The target is a DUF3509 domain-containing protein from Pseudomonadaceae.

Target sequence: MDGLHERLARLDPPVHHQLERRSDGLLIILIEPDHNARVSRLLKADDMREVEQVNLILLHAINELRRKGAQVPLDADTVLLTALPSGEVGAPG

Starting antibody Fv, with heavy (HC) and light (LC) chains each numbered sequentially: VH: QVQLVQSGAEVKKPGASVKVSCKAFGYTFTTYSIHWVRQAPGQGLEWVGWISPRKGITRYAQKFQGRVTMTRDTSISTAYMELSRLRSDDTAVYYCARLDIIDGYLAFDYWGQGTMVTVSS VL: DIQMTQSPSSVSASVGDRVTIACQASQSISDDLNWYQQRPGKAPQLLIYKASTLQSGVPSRFSGSGSGTDFTLTINSLQPEDFATYYCQQYDRSPFTFGGGTKLEIK

The predicted pose of the binder on its target:
């Protein structure tokens, strides 16, 4: 039952993340600085209705980060959610 | 304050090599990559490549592959770019720039002053 | 590689004018677009990052907009120090390519 922020934090080291609230959704940002790889994905309100849709977006973001040459932790796909966030996103510190 | 200081101007003959240095001040050198960007006289900016100083990981633009080598010495917070088999069209100002992370976005927030490399017979 | 096309290549304008500079990417880069200002004889300086966010210390007469493939830089009420060359750059993926530049000259 970990939130999105807590799940994404498990990618560090070496993948940093940031969540940015926007008027049209929640922007997920992943950065692997050793390889200058960055991806972002906007989670729209419709995406946030189903955990499987959010997990698909996360998986595609991680795969794109790998295609850009990023070093991504083993088992990075284990950051997938088991339940939707309760409307709260953690702020990175 | 963050500052990048480059080595001085170079005059070279075709076929020679040049090595430009970029010394970083005011931040932890290993945190962010150093990128090299050149500008021929009267021309635009051209990305040459980058080095990530922590592990020495490099990426070069295709047109420089095989002629450019980027290195660093973390003990003196200095990045280097060496360009070999110089030709007259390598005449340019060569800049180093830091790729910073600003609010989760990438940007060249600090640039060196530039190093003029002139290749002439 | 992602190609960045700037237009116009040069523009003449007067102090107090409004100027708009365009930048187009060959494929979508979402908002991974920066603007740099280069004064004659100087290194480039970061002006705008993430398409529309002003770097610290940049005057509010500068603004950026766009996403995807089409981006603009707007300078309202030009000042003498604004006569420079402006470059866009994408940072969606390596190589982090630049536009060809737009030289802003005093009329």
């Amino acid at each position: 039952m970990d939130g999105l922020h807590e799940r994404l934090a498990r990618l560090d080291p070496p993948v940093h993340h940031q969540l940015e609230r926007r008027s049209d959704g929640l922007l997920i940002i992943l950065i692997e600085p050793d390889h200058n790889a960055r991806v972002s994905r906007l989670l729209k309100a419709d995406d946030m209705r189903e955990v499987e849709q959010v997990n698909l977006i996360l998986l595609h973001a991680i795969n794109e980060l790998r295609r850009k040459g990023a070093q991504v932790p083993l088992d990075a796909d284990t950051v997938l959610l088991t339940a939707l966030p309760s409307g709260e996103v953690g702020a990175p510190g | 304050q963050v500052q990048l200081v480059q080595s001085g101007a170079e005059v070279k003959k075709p076929g020679a090599s040049v090595k430009v240095s970029c010394k970083a001040f005011g931040y932890t050198f290993t945190t962010y990559s150093i990128h090299w960007v050149r500008q021929a006289p009267g021309q635009g900016l051209e990305w040459v490549g980058w080095i990530s100083p922590r592990k020495g990981i490099t990426r070069y633009a295709q047109k420089f592959q095989g002629r450019v080598t980027m290195t660093r010495d973390t003990s003196i917070s200095t990045a280097y770019m060496e360009l070999s088999r110089l030709r007259s069209d390598d005449t340019a100002v060569y800049y180093c720039a830091r790729l910073d992370i600003i609010d989760g976005y990438l940007a060249f927030d600090y640039w060196g002053q530039g190093t003029m490399v002139t290749v002439s017979s | 590689d992602i190609q960045m096309t700037q237009s116009p290549s040069s523009v003449s304008a007067s102090v107090g004018d409004r100027v708009t500079i365009a930048c187009q990417a060959s494929q979508s880069i979402s908002d991974d677009l920066n603007w740099y200002q280069q004064r004659p004889g100087k290194a480039p300086q970061l002006l705008i990052y993430k398409a529309s966010t002003l770097q610290s210390g940049v005057p509010s007469r500068f603004s950026g907009s766009g996403s995807g493939t089409d981006f603009t830089l707007t300078i309202n009420s030009l000042q003498p120090e604004d006569f420079a060359t402006y470059y866009c750059q994408q940072y969606d993926r390596s190589p982090f390519t630049f536009g060809g530049g737009t030289k802003l000259e005093i009329k």

All structures here, and all judgments of stronger, weaker or unchanged binding, are computed rather than measured.

Carrying HC S33G/I57F/D103S, design 1 is predicted to attach far less firmly than the starting Fv, which serves as the reference. Glycine removes the hydroxyl from a residue that hydrogen-bonds to target N36, and phenylalanine adds bulk against target D34 and H35. HC D103 bonds to target Q18 through its backbone, which serine could also offer. The new pose is too uncertain to show what survives.

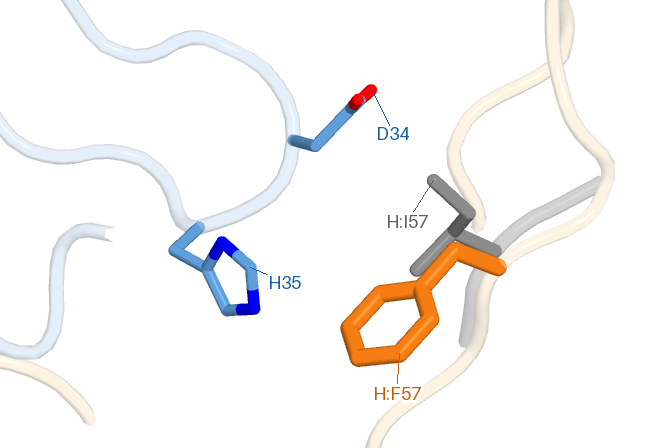
HC I57F near target D34 and H35, with the old binder overlaid on the new pose, the old side chain gray, the new one orange and target residues blue. In every panel, a dashed line is a polar contact in that particular model; only those that persist from model to model count as bonds in the text.

Predicted binding by design 2, HC R54K/Y105F with LC D92E, trails far behind the reference. These conservative substitutions all alter polar contacts: HC R54 forms a salt bridge with target D34, HC Y105 a hydrogen bond with target E20, and LC D92 a salt bridge with target K68. Altered reach or the missing hydroxyl may matter, but no reliable pose confirms either.

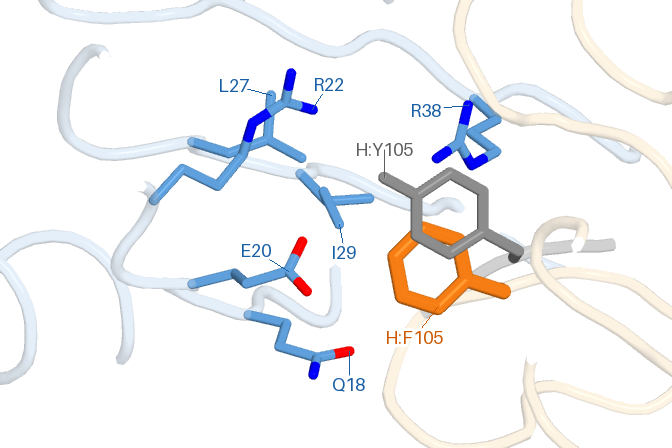
HC Y105F with target E20, I29 and R38.

Design 3, HC D103T with LC D32N/D92R, versus the reference: the variant is modelled to bind far more weakly. The two LC aspartates pair with target R38 and K68 in the reference. Neutralizing one and reversing the other plausibly spoils that charge match, although the variant's placement is unsure.

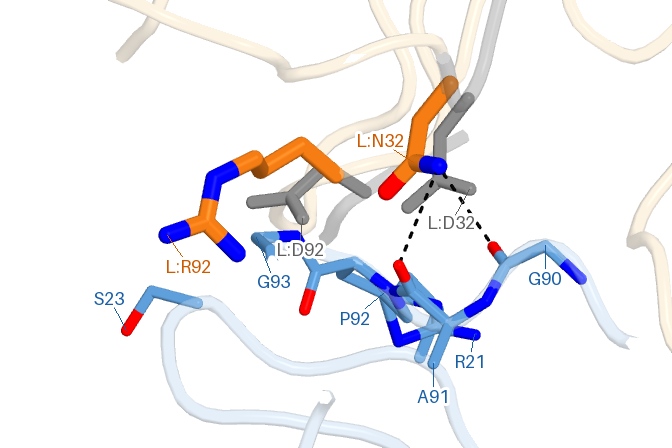
LC D32N/D92R with target R21, S23 and G90 to G93, the old binder overlaid on the new pose.

Design 4, LC T53S, is expected to bind about as well as the reference. Neither residue makes a lasting target contact from this CDR-L2 position, so the methyl group appears dispensable. The substitution is not kept.

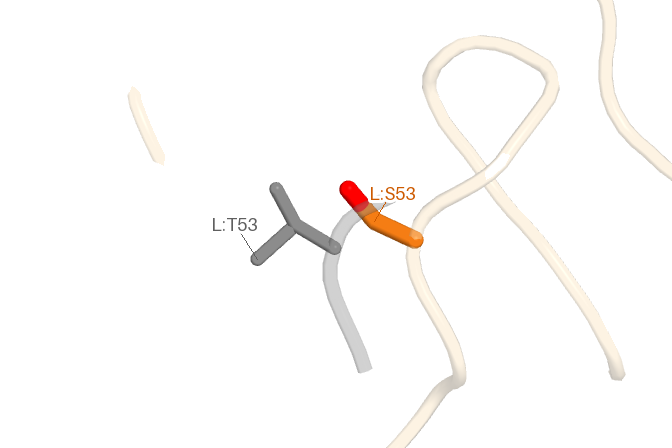
LC T53S, with no target residue close enough to draw.

Against the reference, design 5, HC L99T, loses on predicted affinity. The CDR-H3 leucine rests against target N36. Shorter, beta-branched threonine may fail to reach it, though the complex is not modelled well enough to tell.

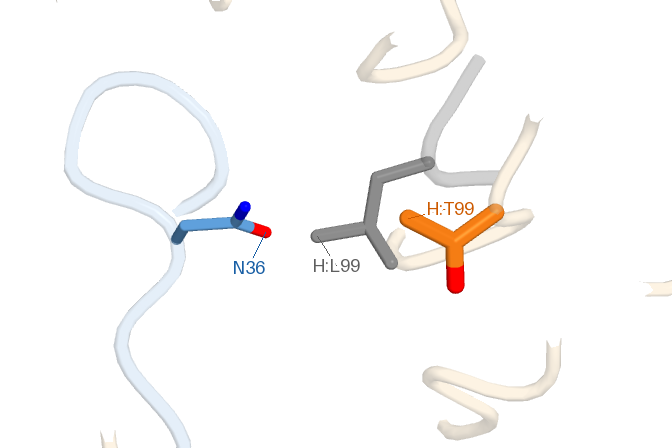
HC L99T with target N36.

With HC S33T/R54Q and LC S30R, design 6 is predicted to hold the target far less firmly. Threonine adds a branch beside target N36, glutamine removes a charge paired with target D34, and arginine replaces a serine that only grazes target S40. No dependable pose emerges, and the three effects cannot be separated.

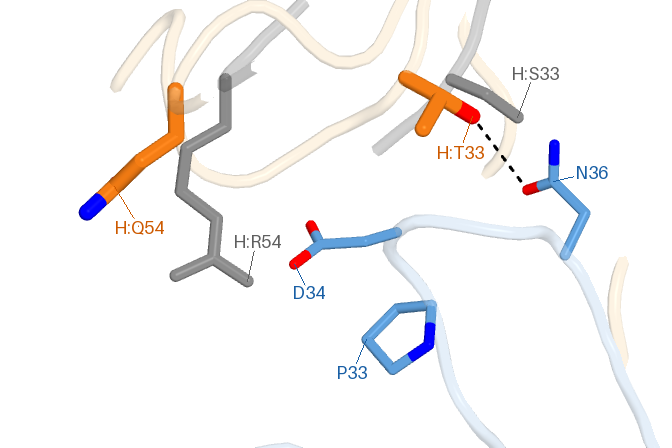
HC S33T/R54Q with target P33, D34 and N36.

Computed binding by design 7, LC D31S/D32N/S94Y, falls far below the reference. CDR-L1 gives up the charges that pair with target R22 and R38, while CDR-L3 gains a ring where serine has no stable contact. Lost attraction to the arginines is a plausible cause, but the binding geometry is unresolved.

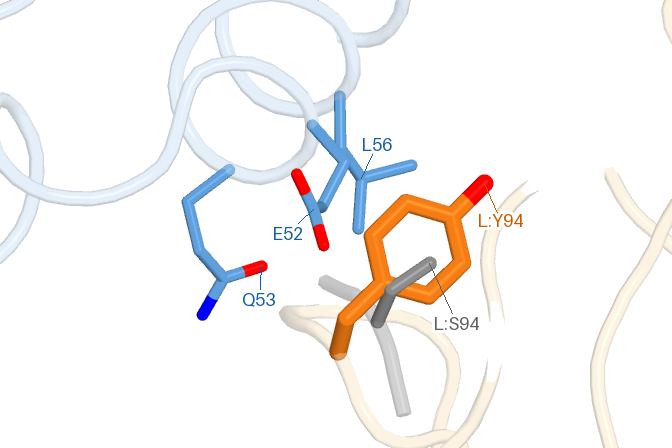
LC S94Y with target E52, Q53 and L56, the old binder overlaid on the new pose.

Design 8, HC S52N with LC D31G/Y91W, versus the reference: predicted binding is about the same. HC N52 still hydrogen-bonds to target D34, and HC K55 now packs against that residue. LC G31 loses the salt bridge to target R22, and LC W91 loses a faint contact with target R38. The bridge may be dispensable or compensated for. The starting Fv remains the reference.

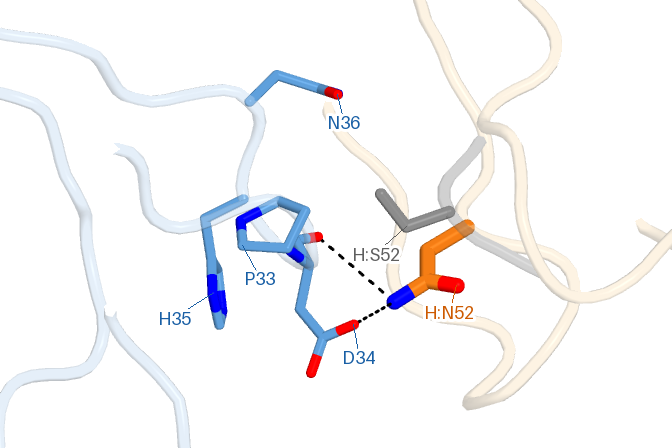
HC S52N with target P33 to N36.

Design 9, HC L99K with LC D32S/D92G, is expected to bind far less tightly than the reference. Lysine brings a charge to the position packed against target N36, and the LC loses its salt-bridge partners for target R38 and K68. Either could be costly, but there is no trustworthy pose to examine.

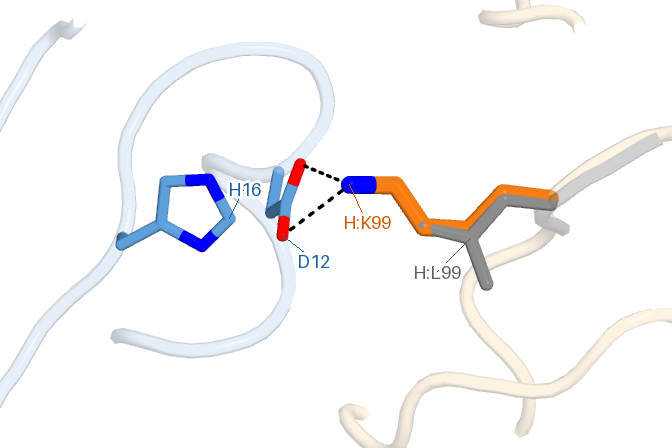
HC L99K with target D12 and H16, the old binder overlaid on the new pose.

Against the reference, design 10, HC R59W, wins on predicted affinity. The CDR-H2 arginine only brushes target K68, and tryptophan makes no persistent contact, so the contacts do not explain the gain. Removing a positive charge near that lysine may help. This design becomes the reference.

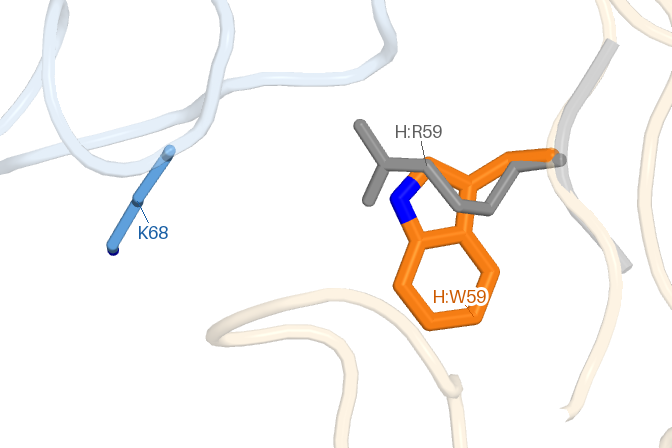
HC R59W with target K68.

Carrying HC L99N/I102E/Y105K, design 11 is predicted to attach more firmly and becomes the reference. HC N99 replaces packing against target N36 with a hydrogen bond, and HC H35 gains one to the same residue, plausibly a better setting for its amide. HC position 102 still lacks a steady contact. HC K105 gives up tyrosine's bond to target E20 and packing against target I29 and R38, only skimming target I31 and R38. Nearby, HC D103 hydrogen-bonds to target Q18 but sits near the like charge of target E20. No single substitution can be credited.

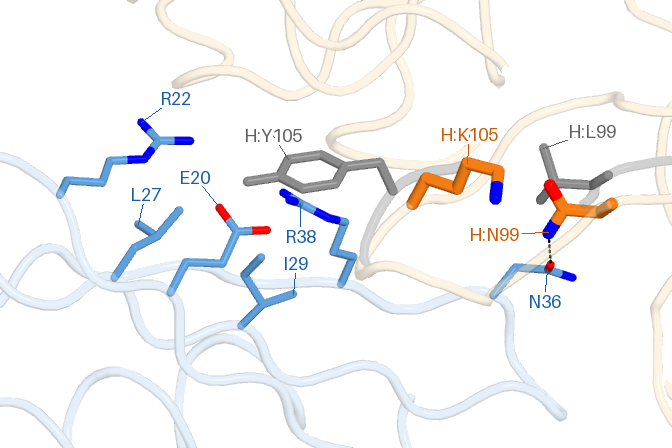
HC L99N/Y105K with target E20, I29, N36 and R38.

Predicted binding by design 12, HC S33N/D103N with LC Y91D, surpasses that of the reference. HC N33 keeps the hydrogen bond to target N36, packs against it and also bonds to the backbone of target P33. HC N103 holds target Q18 through its own backbone, with no negative charge near target E20. LC D91 turns packing against target R38 into a salt bridge. Elsewhere, HC K55, I101 and E102 gain contacts with target D34, N36 and H16, respectively, while HC G104, HC L106 and LC D31 lose theirs with target Q18, I31 and R38. Any of the substitutions could contribute, and all pass into the new reference.

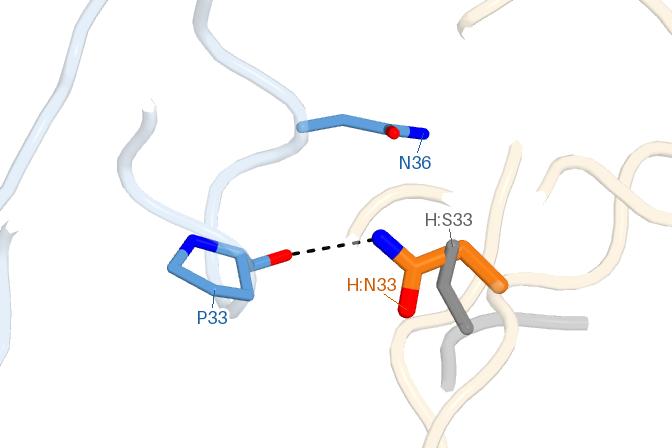
HC S33N with target P33 and N36.

Design 13, HC W50Q/E102R with LC D32Y, versus the reference: the variant is modelled to bind more weakly. HC Q50 hydrogen-bonds to target N36 but lacks tryptophan's packing against target H35. HC R102 exchanges contacts with target H16 and P33 for a backbone bond to target Q18. LC Y32 packs against target R38 and bonds to target S40, at the expense of a salt bridge. HC I101 and L106 also lose packing, and the new bonds apparently do not cover these losses.

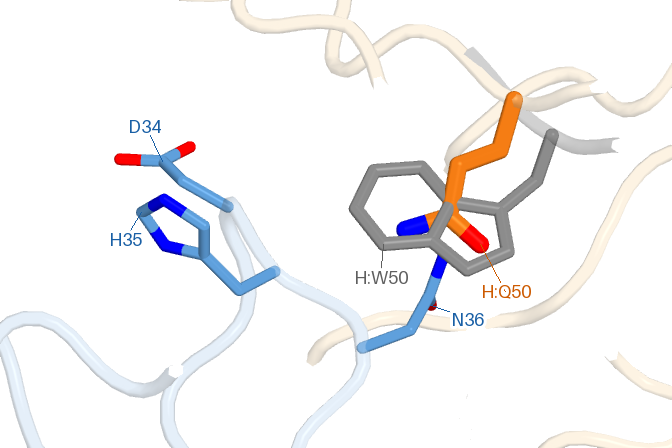
HC W50Q with target D34, H35 and N36.

Design 14, HC N33S/E102R/N103D, is expected to bind less tightly than the reference. HC S33 retains only the bond to target N36, HC R102 again leaves target H16 and P33 for Q18, and HC D103 hardly reaches that glutamine. HC I57 and I101 lose packing too. This fits a benefit from the two asparagines, although the arginine confounds the comparison.

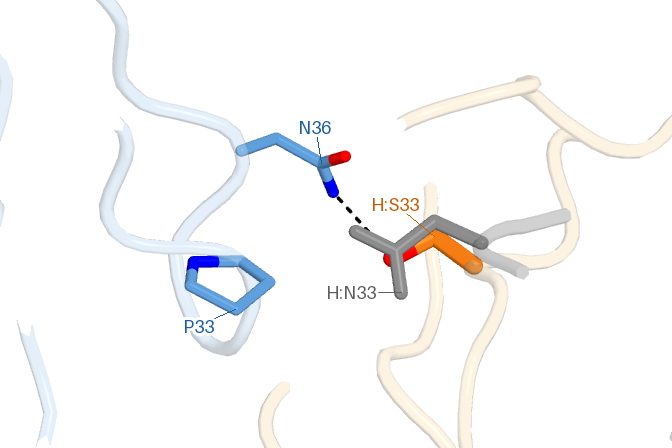
HC N33S with target P33 and N36.

Against the reference, design 15, HC N33S/I101P/D109A, loses on computed affinity. Serine forfeits the bond to target P33, and neither it nor proline packs against target N36, though proline still meets target I31 and P33. HC position 109 has no regular contact either way. The HC K55 bridge to target D34 and HC E102 bond to target H16 also disappear. A looser fit around the target loop may underlie the decline.

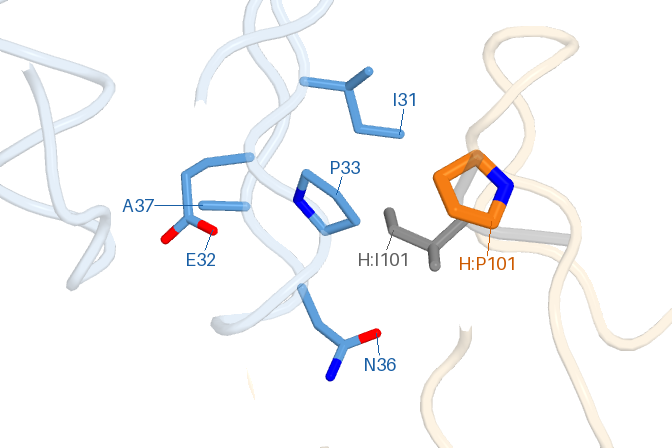
HC I101P with target I31, P33 and N36.

With HC R54Y/L106I and LC D92N, design 16 is predicted to attach less firmly. HC Y54 loses the salt bridge to target D34, and HC I106 keeps its packing against target R38 but not N36. LC N92 retains the backbone bond to target K68 without the salt bridge. Removing a like charge near target E64 seems insufficient to offset these losses.

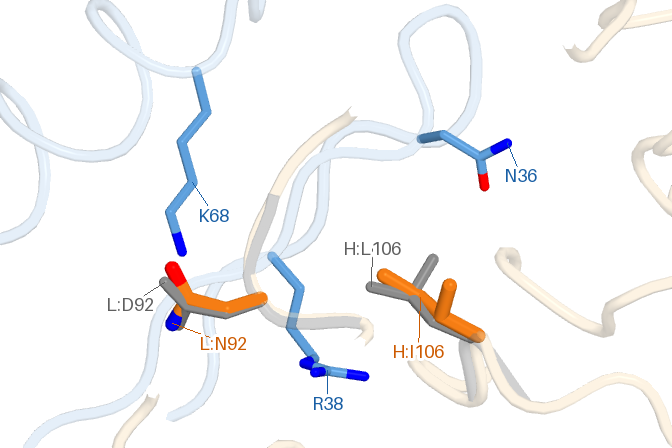
LC D92N and HC L106I with target N36, R38 and K68.

Modelled binding by design 17, HC E102A/N103W with LC D92W, lags far behind the reference. Alanine loses contact with target H16 and P33. HC W103 lies against target Q18 without the backbone bond. LC W92 packs against target E64 and K68 and bonds to the glutamate, but loses both polar links to the lysine. Aromatic bulk seems a poor replacement for these polar contacts.

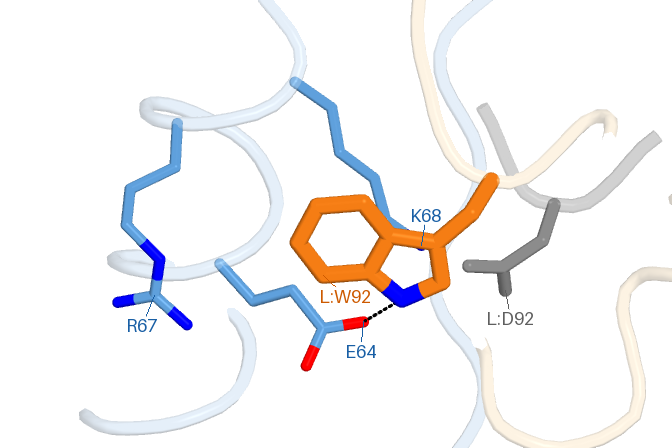
LC D92W with target E64, R67 and K68.

Design 18, HC N33L/I101Y/E102Y, versus the reference: the variant is predicted to bind far more weakly. Leucine's side chain cannot hydrogen-bond to target P33 or N36, and the tyrosines may crowd the surface around target I31 and P33. The pose is too doubtful to confirm either explanation.

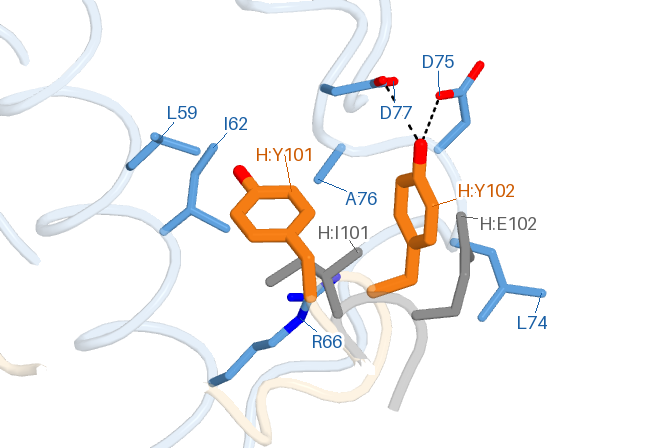
HC I101Y/E102Y with target L59, I62, R66 and L74 to D77, the old binder overlaid on the new pose.

The best overall is design 12, which accumulates HC S33N/R59W/L99N/I102E/D103N/Y105K and LC Y91D. It is predicted to bind far better than the starting Fv, with a confidently modelled interface.

Final sequence: VH: QVQLVQSGAEVKKPGASVKVSCKAFGYTFTTYNIHWVRQAPGQGLEWVGWISPRKGITWYAQKFQGRVTMTRDTSISTAYMELSRLRSDDTAVYYCARNDIENGKLAFDYWGQGTMVTVSS VL: DIQMTQSPSSVSASVGDRVTIACQASQSISDDLNWYQQRPGKAPQLLIYKASTLQSGVPSRFSGSGSGTDFTLTINSLQPEDFATYYCQQDDRSPFTFGGGTKLEIK

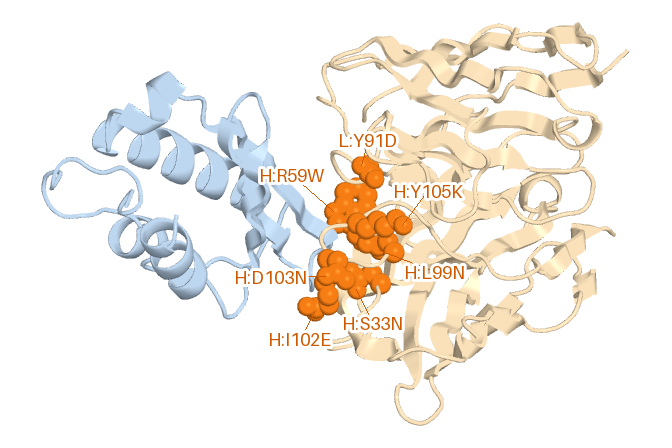
The final complex, with the target pale blue, the binder pale orange and side chains that differ from the start as orange spheres.

The predictions favor a binder that encloses the target's P33 to N36 loop. Target N36 takes hydrogen bonds from HC N33, H35 and N99, surrounded by nonpolar packing from HC W50, I101 and L106 and LC F96. Target D34 pairs with positive HC R54 and K55, while target R38 and K68 are met by aspartates at LC 32, 91 and 92. HC E102 bonds to target H16, and the backbones of HC N103 and G104 bond to target Q18 and R38. Tryptophan is preferred to arginine at HC 59, despite making no steady contact.

The predictions disfavor threonine at HC 99 and designs that remove the charge at HC 54, LC 32 or LC 92, replace HC N33 or E102, or put large aromatics at HC 101 to 103. Apart from HC R59W and L99T, these preferences rest on combined substitutions, so each residue's share is an inference.